The starting design is a 94-residue helical minibinder that lies against a zinc ribbon domain-containing protein from Methylococcaceae. Its first two helices cover a largely hydrophobic patch on the target's helices, and its third reaches the polar edge. All structures and binding effects here are computed predictions, not experimental findings.

Target: MQRCPCCHARLKSEPICPRCGAELSRVLCCEQLAQVWLSLALQTLSAGQAEIAVAAVKRSLSYQQTQAARLFRDFLIHQQYQVLYGKIEQKQWSDARQTVACLRSLLADNESLQRFLGLIEHLALNRDEQ

Starting binder: DDEEEEEEKEELVTFVILLAAIIAKSNMSPEQKLELLLYLIRALKRIIRTSSSAAERRAAIVAYDYLKRNRHDYYAFFGGSPRLVRIFDRFLDQ

Backbone model:
């Protein structure tokens, strides 16, 4: 951070802006924490831990709304739908429910996801045919 | 400033490189890897066309150009399929 976010004065790495008195330690900390949590989200996705990756990107966004974190969140939503469709096709109903839970965490109350849960429950009970 | 813009470009490029590598090294099928890489490309193109922030559009252009210049790094992860490579190249060149 090279300029005060409140008054645009040049900064010399002070914790308090010399021009307007703004407390800058929290803003700098938020930027660093957002980067740390986004890095963790990438690492945990790489390790196959989608639930942790989802929680980590949400935490990153709560500290700072970066372009990269927003892109990653949208990517995770898309990737988790791809996983969901695959689990449904493979009749892996428990895994499908877990994937819906991850998606619900990213999308909050989404009517489409509630319909997917209903479909999964119907299909899981329809085993008498095979 | 120009320095802040350069930092935004470096951050997005680094992020795109890391995400593409994660996709490529994953246990997904070659088709699933391609789908996710194409989604990433489409997302970058959407930012270029529609973002209200000029800095965001320029950063997305740099990241997209990086993928175009380094496309060969991803071919091995398509399971040796020339068809998947052709699809990938076509999307990058559009």
């Amino acid at each position: 951070m090279q300029r005060c976010p409140c008054c645009h004065a040049r900064l010399k790495s002070e914790p308090i802006c010399p021009r307007c008195g703004a407390e800058l330690s929290r803003v700098l900390c938020c930027e660093q924490l957002a980067q740390v949590w986004l890095s963790l989200a990438l690492q945990t996705l790489s390790a196959g831990q989608a639930e942790i990756a989802v929680a980590a990107v949400k935490r990153s966004l709560s500290y700072q709304q970066t372009q990269a974190a927003r892109l990653f969140r949208d990517f995770l939503i898309h990737q988790q739908y791809q996983v969901l469709y695959g689990k449904i096709e493979q009749k892996q109903w428990s895994d499908a429910r877990q994937t819906v839970a991850c998606l619900r965490s990213l999308l909050a109350d989404n009517e489409s996801l509630q319909r997917f849960l209903g479909l999964i429950e119907h299909l899981a009970l329809n085993r008498d045919e095979q | 400033d120009d320095e802040e813009e350069e930092e935004e470009k470096e951050e997005l490029v680094t992020f795109v490189i890391l995400l593409a590598a994660i996709i490529a090294k994953s246990n997904m099928s070659p088709e699933q890897k391609l789908e996710l890489l194409l989604y990433l490309i489409r997302a970058l193109k959407r930012i270029i066309r529609t973002s209200s922030s000029a800095a965001e559009r320029r950063a997305a252009i740099v990241a997209y150009d990086y993928l175009k210049r380094n496309r060969h790094d991803y071919y091995a992860f398509f399971g040796g399929s020339p068809r998947l490579v052709r699809i990938f190249d076509r999307f990058l060149d559009q």

The binder's F15, L19, I22, I23, L36 and Y39 cover a target surface that includes L42, L71, F72 and F75. At the rim, binder E35 meets target H78, and binder E56 meets target Q67 and R70. Each step alters the binder and is compared with the best design so far.

In helix 2, L36 rests against the target's F75, Q79 and Q82. Does L36M improve predicted binding? No, it is neither better nor worse, and is not kept. Methionine retains F75 and Q79 and trades Q82 for H78, so one flexible hydrophobic chain seems to stand in for another.

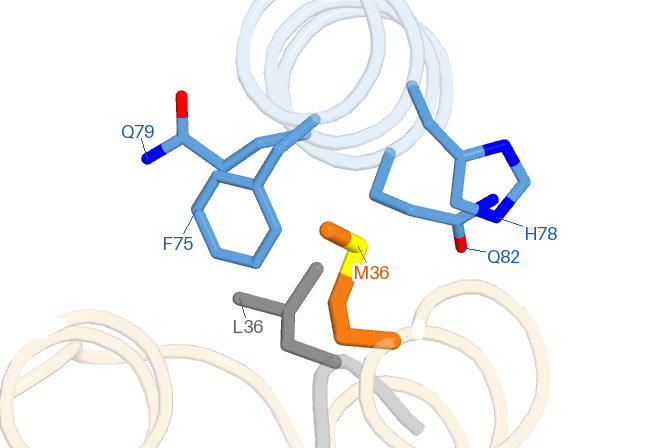
L36M beside target F75, H78, Q79 and Q82, with the old side chain gray, the new one orange and target residues blue. Throughout, dashed lines are the polar contacts of just the one model drawn; the text counts only contacts that most of the models share.

L18 in helix 1 grazes the target's L42, while Y39 in helix 2 lies against its D74, F75 and H78. Is L18Q with Y39F a gain or a loss? The prediction is a large gain, and both substitutions carry forward. Q18 sits more firmly on L42, and F39 keeps the tyrosine's partners. The binder's M28 and I47 also reach target Q79 and Q67. Shedding a hydroxyl may suit the surface around F75, but neither substitution can be credited alone.

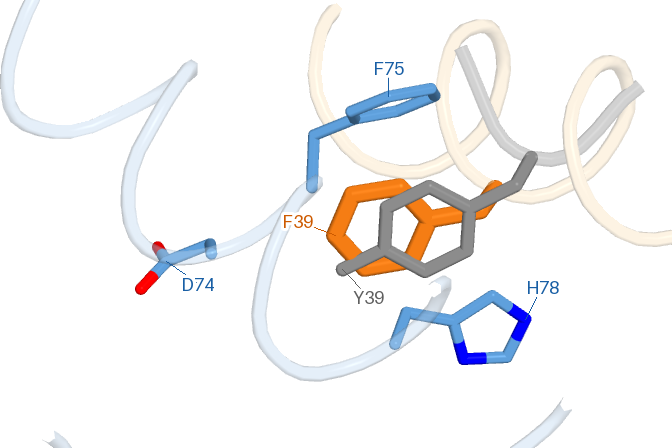
Y39F with target D74, F75 and H78.

E56 in helix 3 touches the target's Q67, makes a backbone hydrogen bond with it and forms a salt bridge with R70. How does E56L fare? It is predicted to fare far worse. Leucine still touches Q67 but loses both polar interactions. Removing a negative charge near R70 is a likely cost.

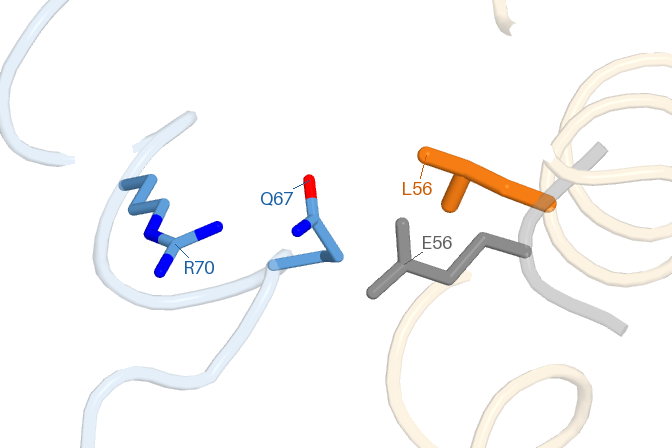
E56L with target Q67 and R70.

Does E56A, a smaller replacement for that same partner of Q67 and R70, improve matters? No, the prediction is a large regression. Alanine also keeps only simple contact with Q67, which suggests that leucine's bulk was not the main problem.

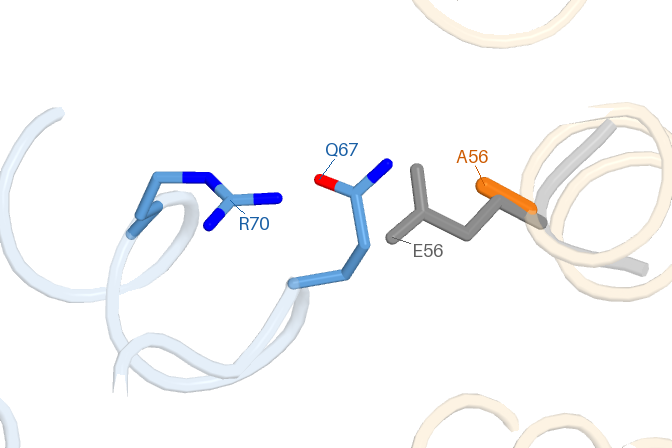
E56A with target Q67 and R70.

F39Y restores the hydroxyl on the ring beside target D74, F75 and H78, while E56L replaces the glutamate at Q67 and R70. Is the pair a gain or a loss? Seemingly a large loss in modelled binding. Y39 adds a hydrogen bond to the backbone of D74, but L56 again lacks the polar interactions. E56L is costly by itself, so this says little about tyrosine.

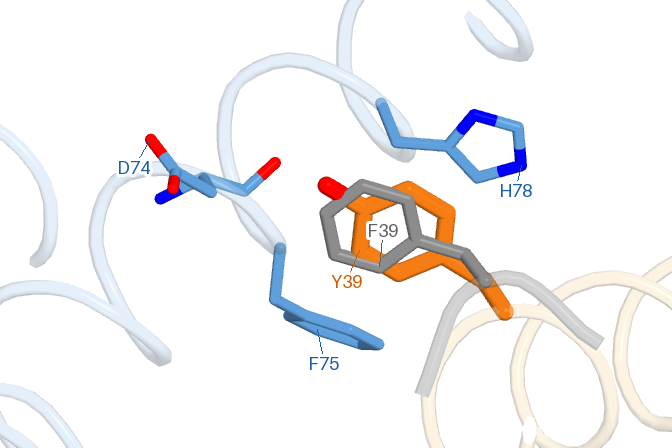
F39Y with target D74, F75 and H78.

I23 in helix 1 leans on the target's F75. How does I23W compare with the best design so far? It is predicted to do far worse, and no reliable bound arrangement emerges. Tryptophan may be too large for a spot where several binder side chains already surround F75.

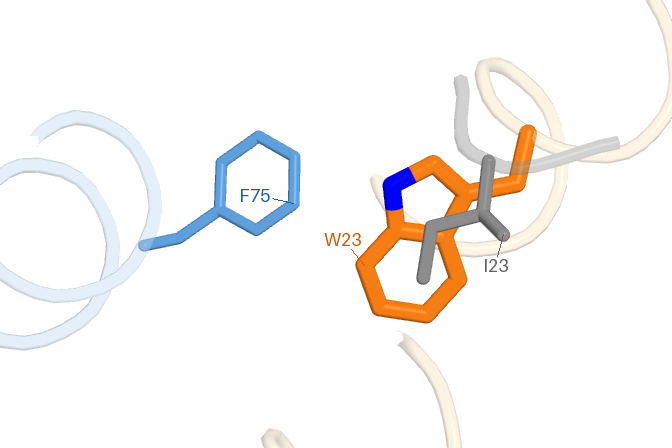
I23W with target F75.

L40 in helix 2 now also touches target F75. Is L40I an improvement? No, it is a predicted regression. Isoleucine keeps the F75 contact, so the contacts do not explain the drop. Branching close to the backbone may fit this helix less well.

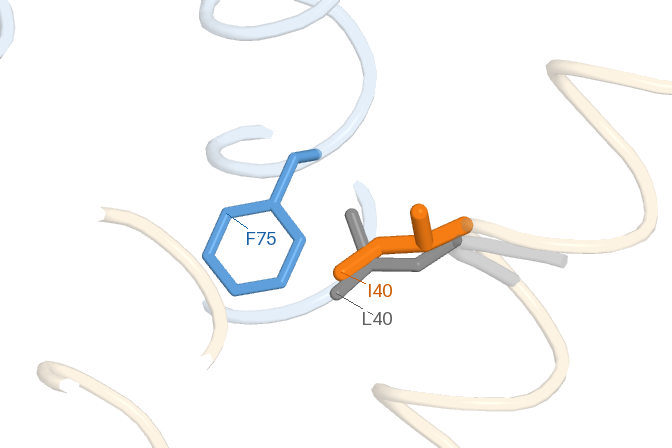
L40I with target F75.

E7 in helix 1 has no lasting target contact, whereas F39 lies on D74, F75 and H78. Would E7Y with F39M be a gain or a loss? A large loss is expected. Y7 finds no steady partner and M39 keeps the ring's neighbors, but binder E35 loses its hydrogen bond to H78, and E56 its polar links to Q67 and R70. A flexible chain may brace the interface less well than a ring, though E7Y could contribute.

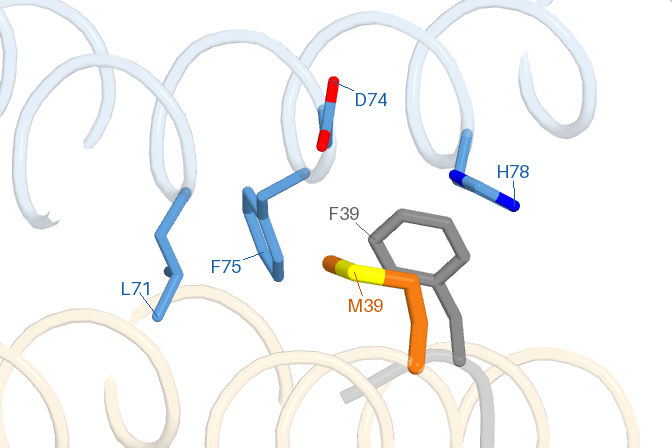
F39M with target L71, D74, F75 and H78.

In helix 1, E11 brushes the target's Q35, and F15 nestles among its L38, L42, A68, L71 and F72. How does E11M with F15S fare? Far worse, by prediction, with no dependable placement on the target. Serine probably leaves the hydrophobic pocket unfilled, although its effect is not separated from that of E11M.

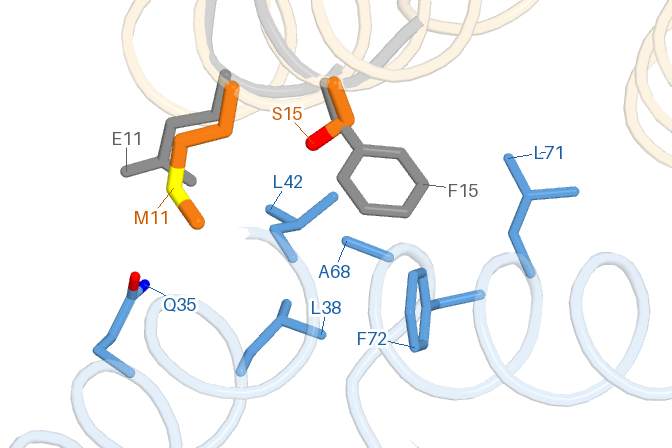
F15S and E11M, laid onto the earlier design's pose, with target Q35, L38, L42, A68, L71 and F72.

E56D shortens the acid that engages target Q67 and R70. Does it improve binding? No, predicted binding is about level, and glutamate stays. Aspartate only grazes Q67 and makes neither the hydrogen bond nor the salt bridge. Set beside leucine and alanine, this suggests that negative charge here matters more than those particular bonds.

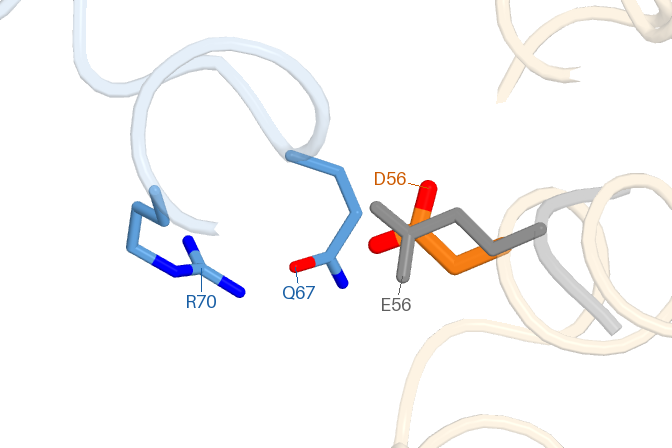
E56D with target Q67 and R70.

In helix 1, L19 sits against the target's F72 and F75, and K25 just reaches its S46. Is L19F with K25Q a gain or a loss? The prediction is a large loss, with the binding position left uncertain. An added ring may crowd the target's phenylalanines, but K25Q cannot be ruled out.

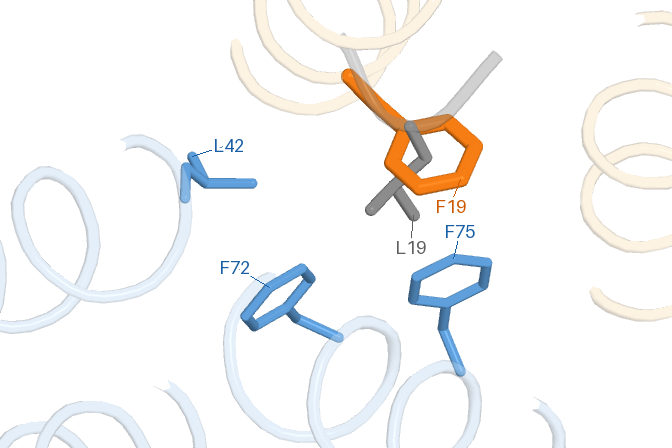
L19F with target L42, F72 and F75.

E35 in helix 2 touches and hydrogen-bonds to the target's H78, next to where F39 covers D74, F75 and H78. How does E35K with F39L do? It is predicted to do far worse, and yields no trustworthy complex. Reversing the charge and removing the ring could each disturb the grip around H78.

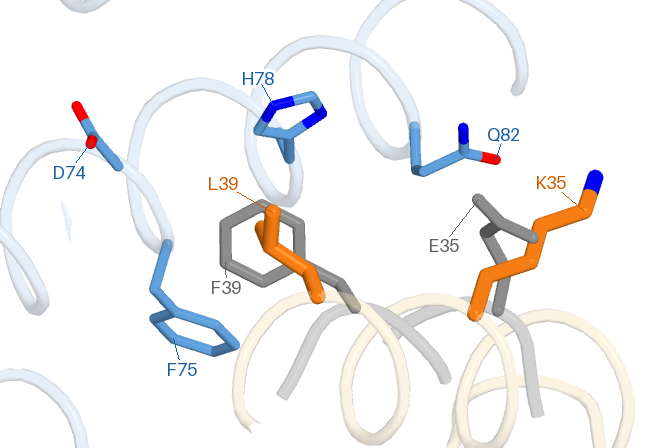
F39L and E35K with target D74, F75, H78 and Q82.

L12 in helix 1 lightly touches the target's Q67 and L71, while F39 rests on D74, F75 and H78. Is L12N with F39G an improvement? No, modelled binding falls sharply. N12 gains a hydrogen bond to Q67, but G39 keeps only a faint contact with H78. Glycine strips away the ring and tends to loosen helices, making it the likelier cause, though it is not tested alone.

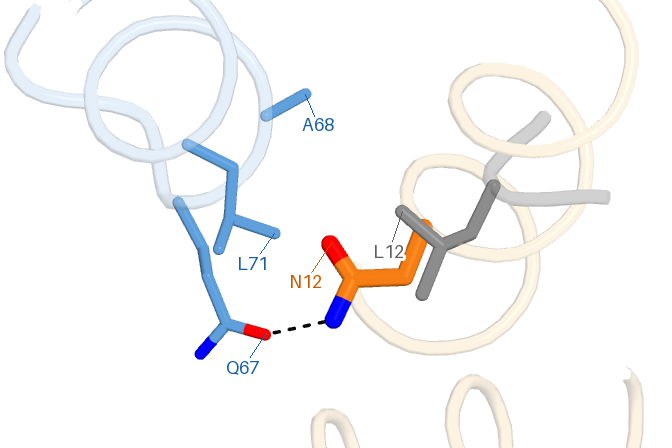
L12N with target Q67, A68 and L71.

Near the binder's N-terminus, E4 touches target Q2, and in helix 2, E35 hydrogen-bonds to target H78. Is E4L with E35R a gain or a loss? Seemingly a large loss in predicted binding. L4 has no stable partner, and R35 merely skims H78 and Q82. Like the lysine variant, this hints that positive charge suits position 35 poorly, but both involve a second substitution.

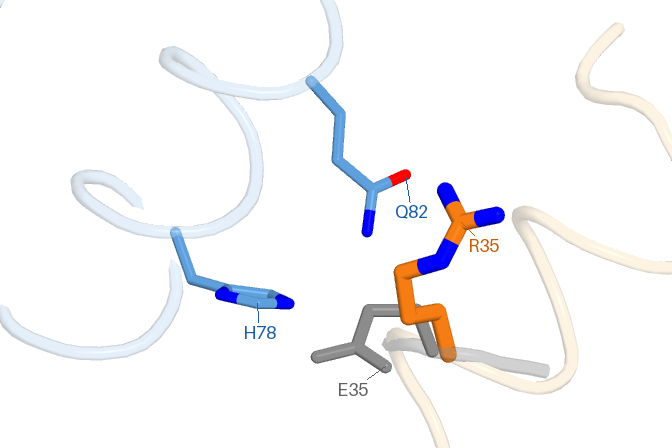
E35R with target H78 and Q82.

A59 in helix 3 is just within reach of the target's Q67. How does A59Y fare? It is predicted to fare better and joins the best design so far. Tyrosine also only grazes Q67, so the contacts do not account for the gain. It might help by steadying the binder's own fold.

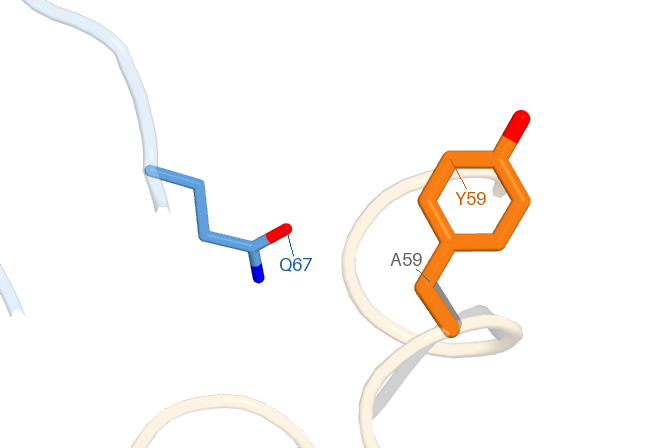
A59Y with target Q67.

In helix 2, Q32 now hydrogen-bonds to the backbone of target Q82, while E35 hydrogen-bonds to H78 and touches both. Does Q32V with E35D improve binding? Yes, a predicted improvement, and both are kept. V32 rests against Q82, and D35 hydrogen-bonds to H78 and Q82. The shorter side chains may fit this rim more snugly, though their separate contributions are unknown.

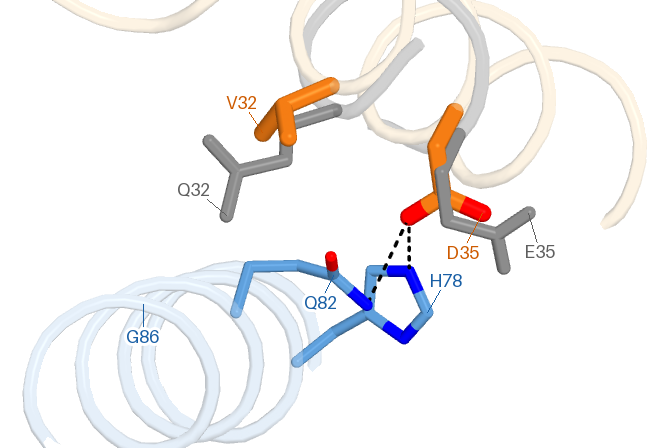
E35D and Q32V with target H78, Q82 and G86.

L12 now lies against the target's Q67 and A68, and L36 against its F75 and Q79. Is L12K with L36F a gain or a loss? A large loss is predicted, with no convincing bound position. Lysine brings charge to the edge of the hydrophobic patch, and a rigid ring may clash where methionine fitted. Either could be responsible.

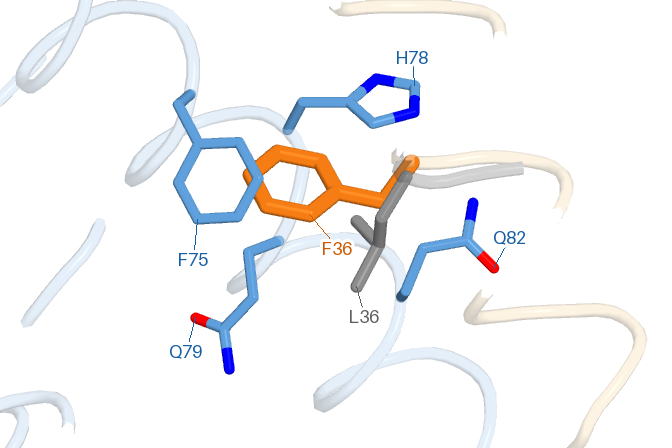
L36F, laid onto the earlier design's pose, with target F75, H78, Q79 and Q82.

The best design overall carries L18Q, Q32V, E35D, Y39F and A59Y. Its interface is modelled with confidence, and it is predicted to bind far better than the start.

Final binder: DDEEEEEEKEELVTFVIQLAAIIAKSNMSPEVKLDLLLFLIRALKRIIRTSSSAAERRYAIVAYDYLKRNRHDYYAFFGGSPRLVRIFDRFLDQ

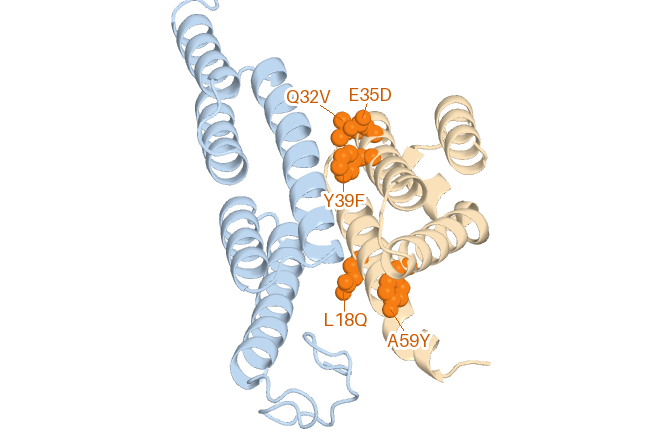
The final complex, with the target pale blue, the binder pale orange and side chains that differ from the start as orange spheres.

The predictions favor a closely fitted hydrophobic center. Binder F15 fills the pocket among target L38, L42, A68, L71 and F72, with L12, Q18 and I22 alongside. Binder L19, I23, L36, F39 and L40 surround target F75. Position 36 accepts leucine or methionine, and 40 prefers leucine to isoleucine. Tryptophan at 23 is disfavored. On the weaker evidence of paired substitutions, keep the rings at 15 and 39, and avoid adding rings at 19 or 36.

At the rim, the predictions favor acids: glutamate or aspartate at binder position 56, near target Q67 and R70, and aspartate at 35 together with valine at 32, against target H78 and Q82. Tyrosine at 59 helps for reasons that remain unclear. Avoid nonpolar side chains at 56 and, more tentatively, positive charge at 35 or a polar or charged replacement at 12.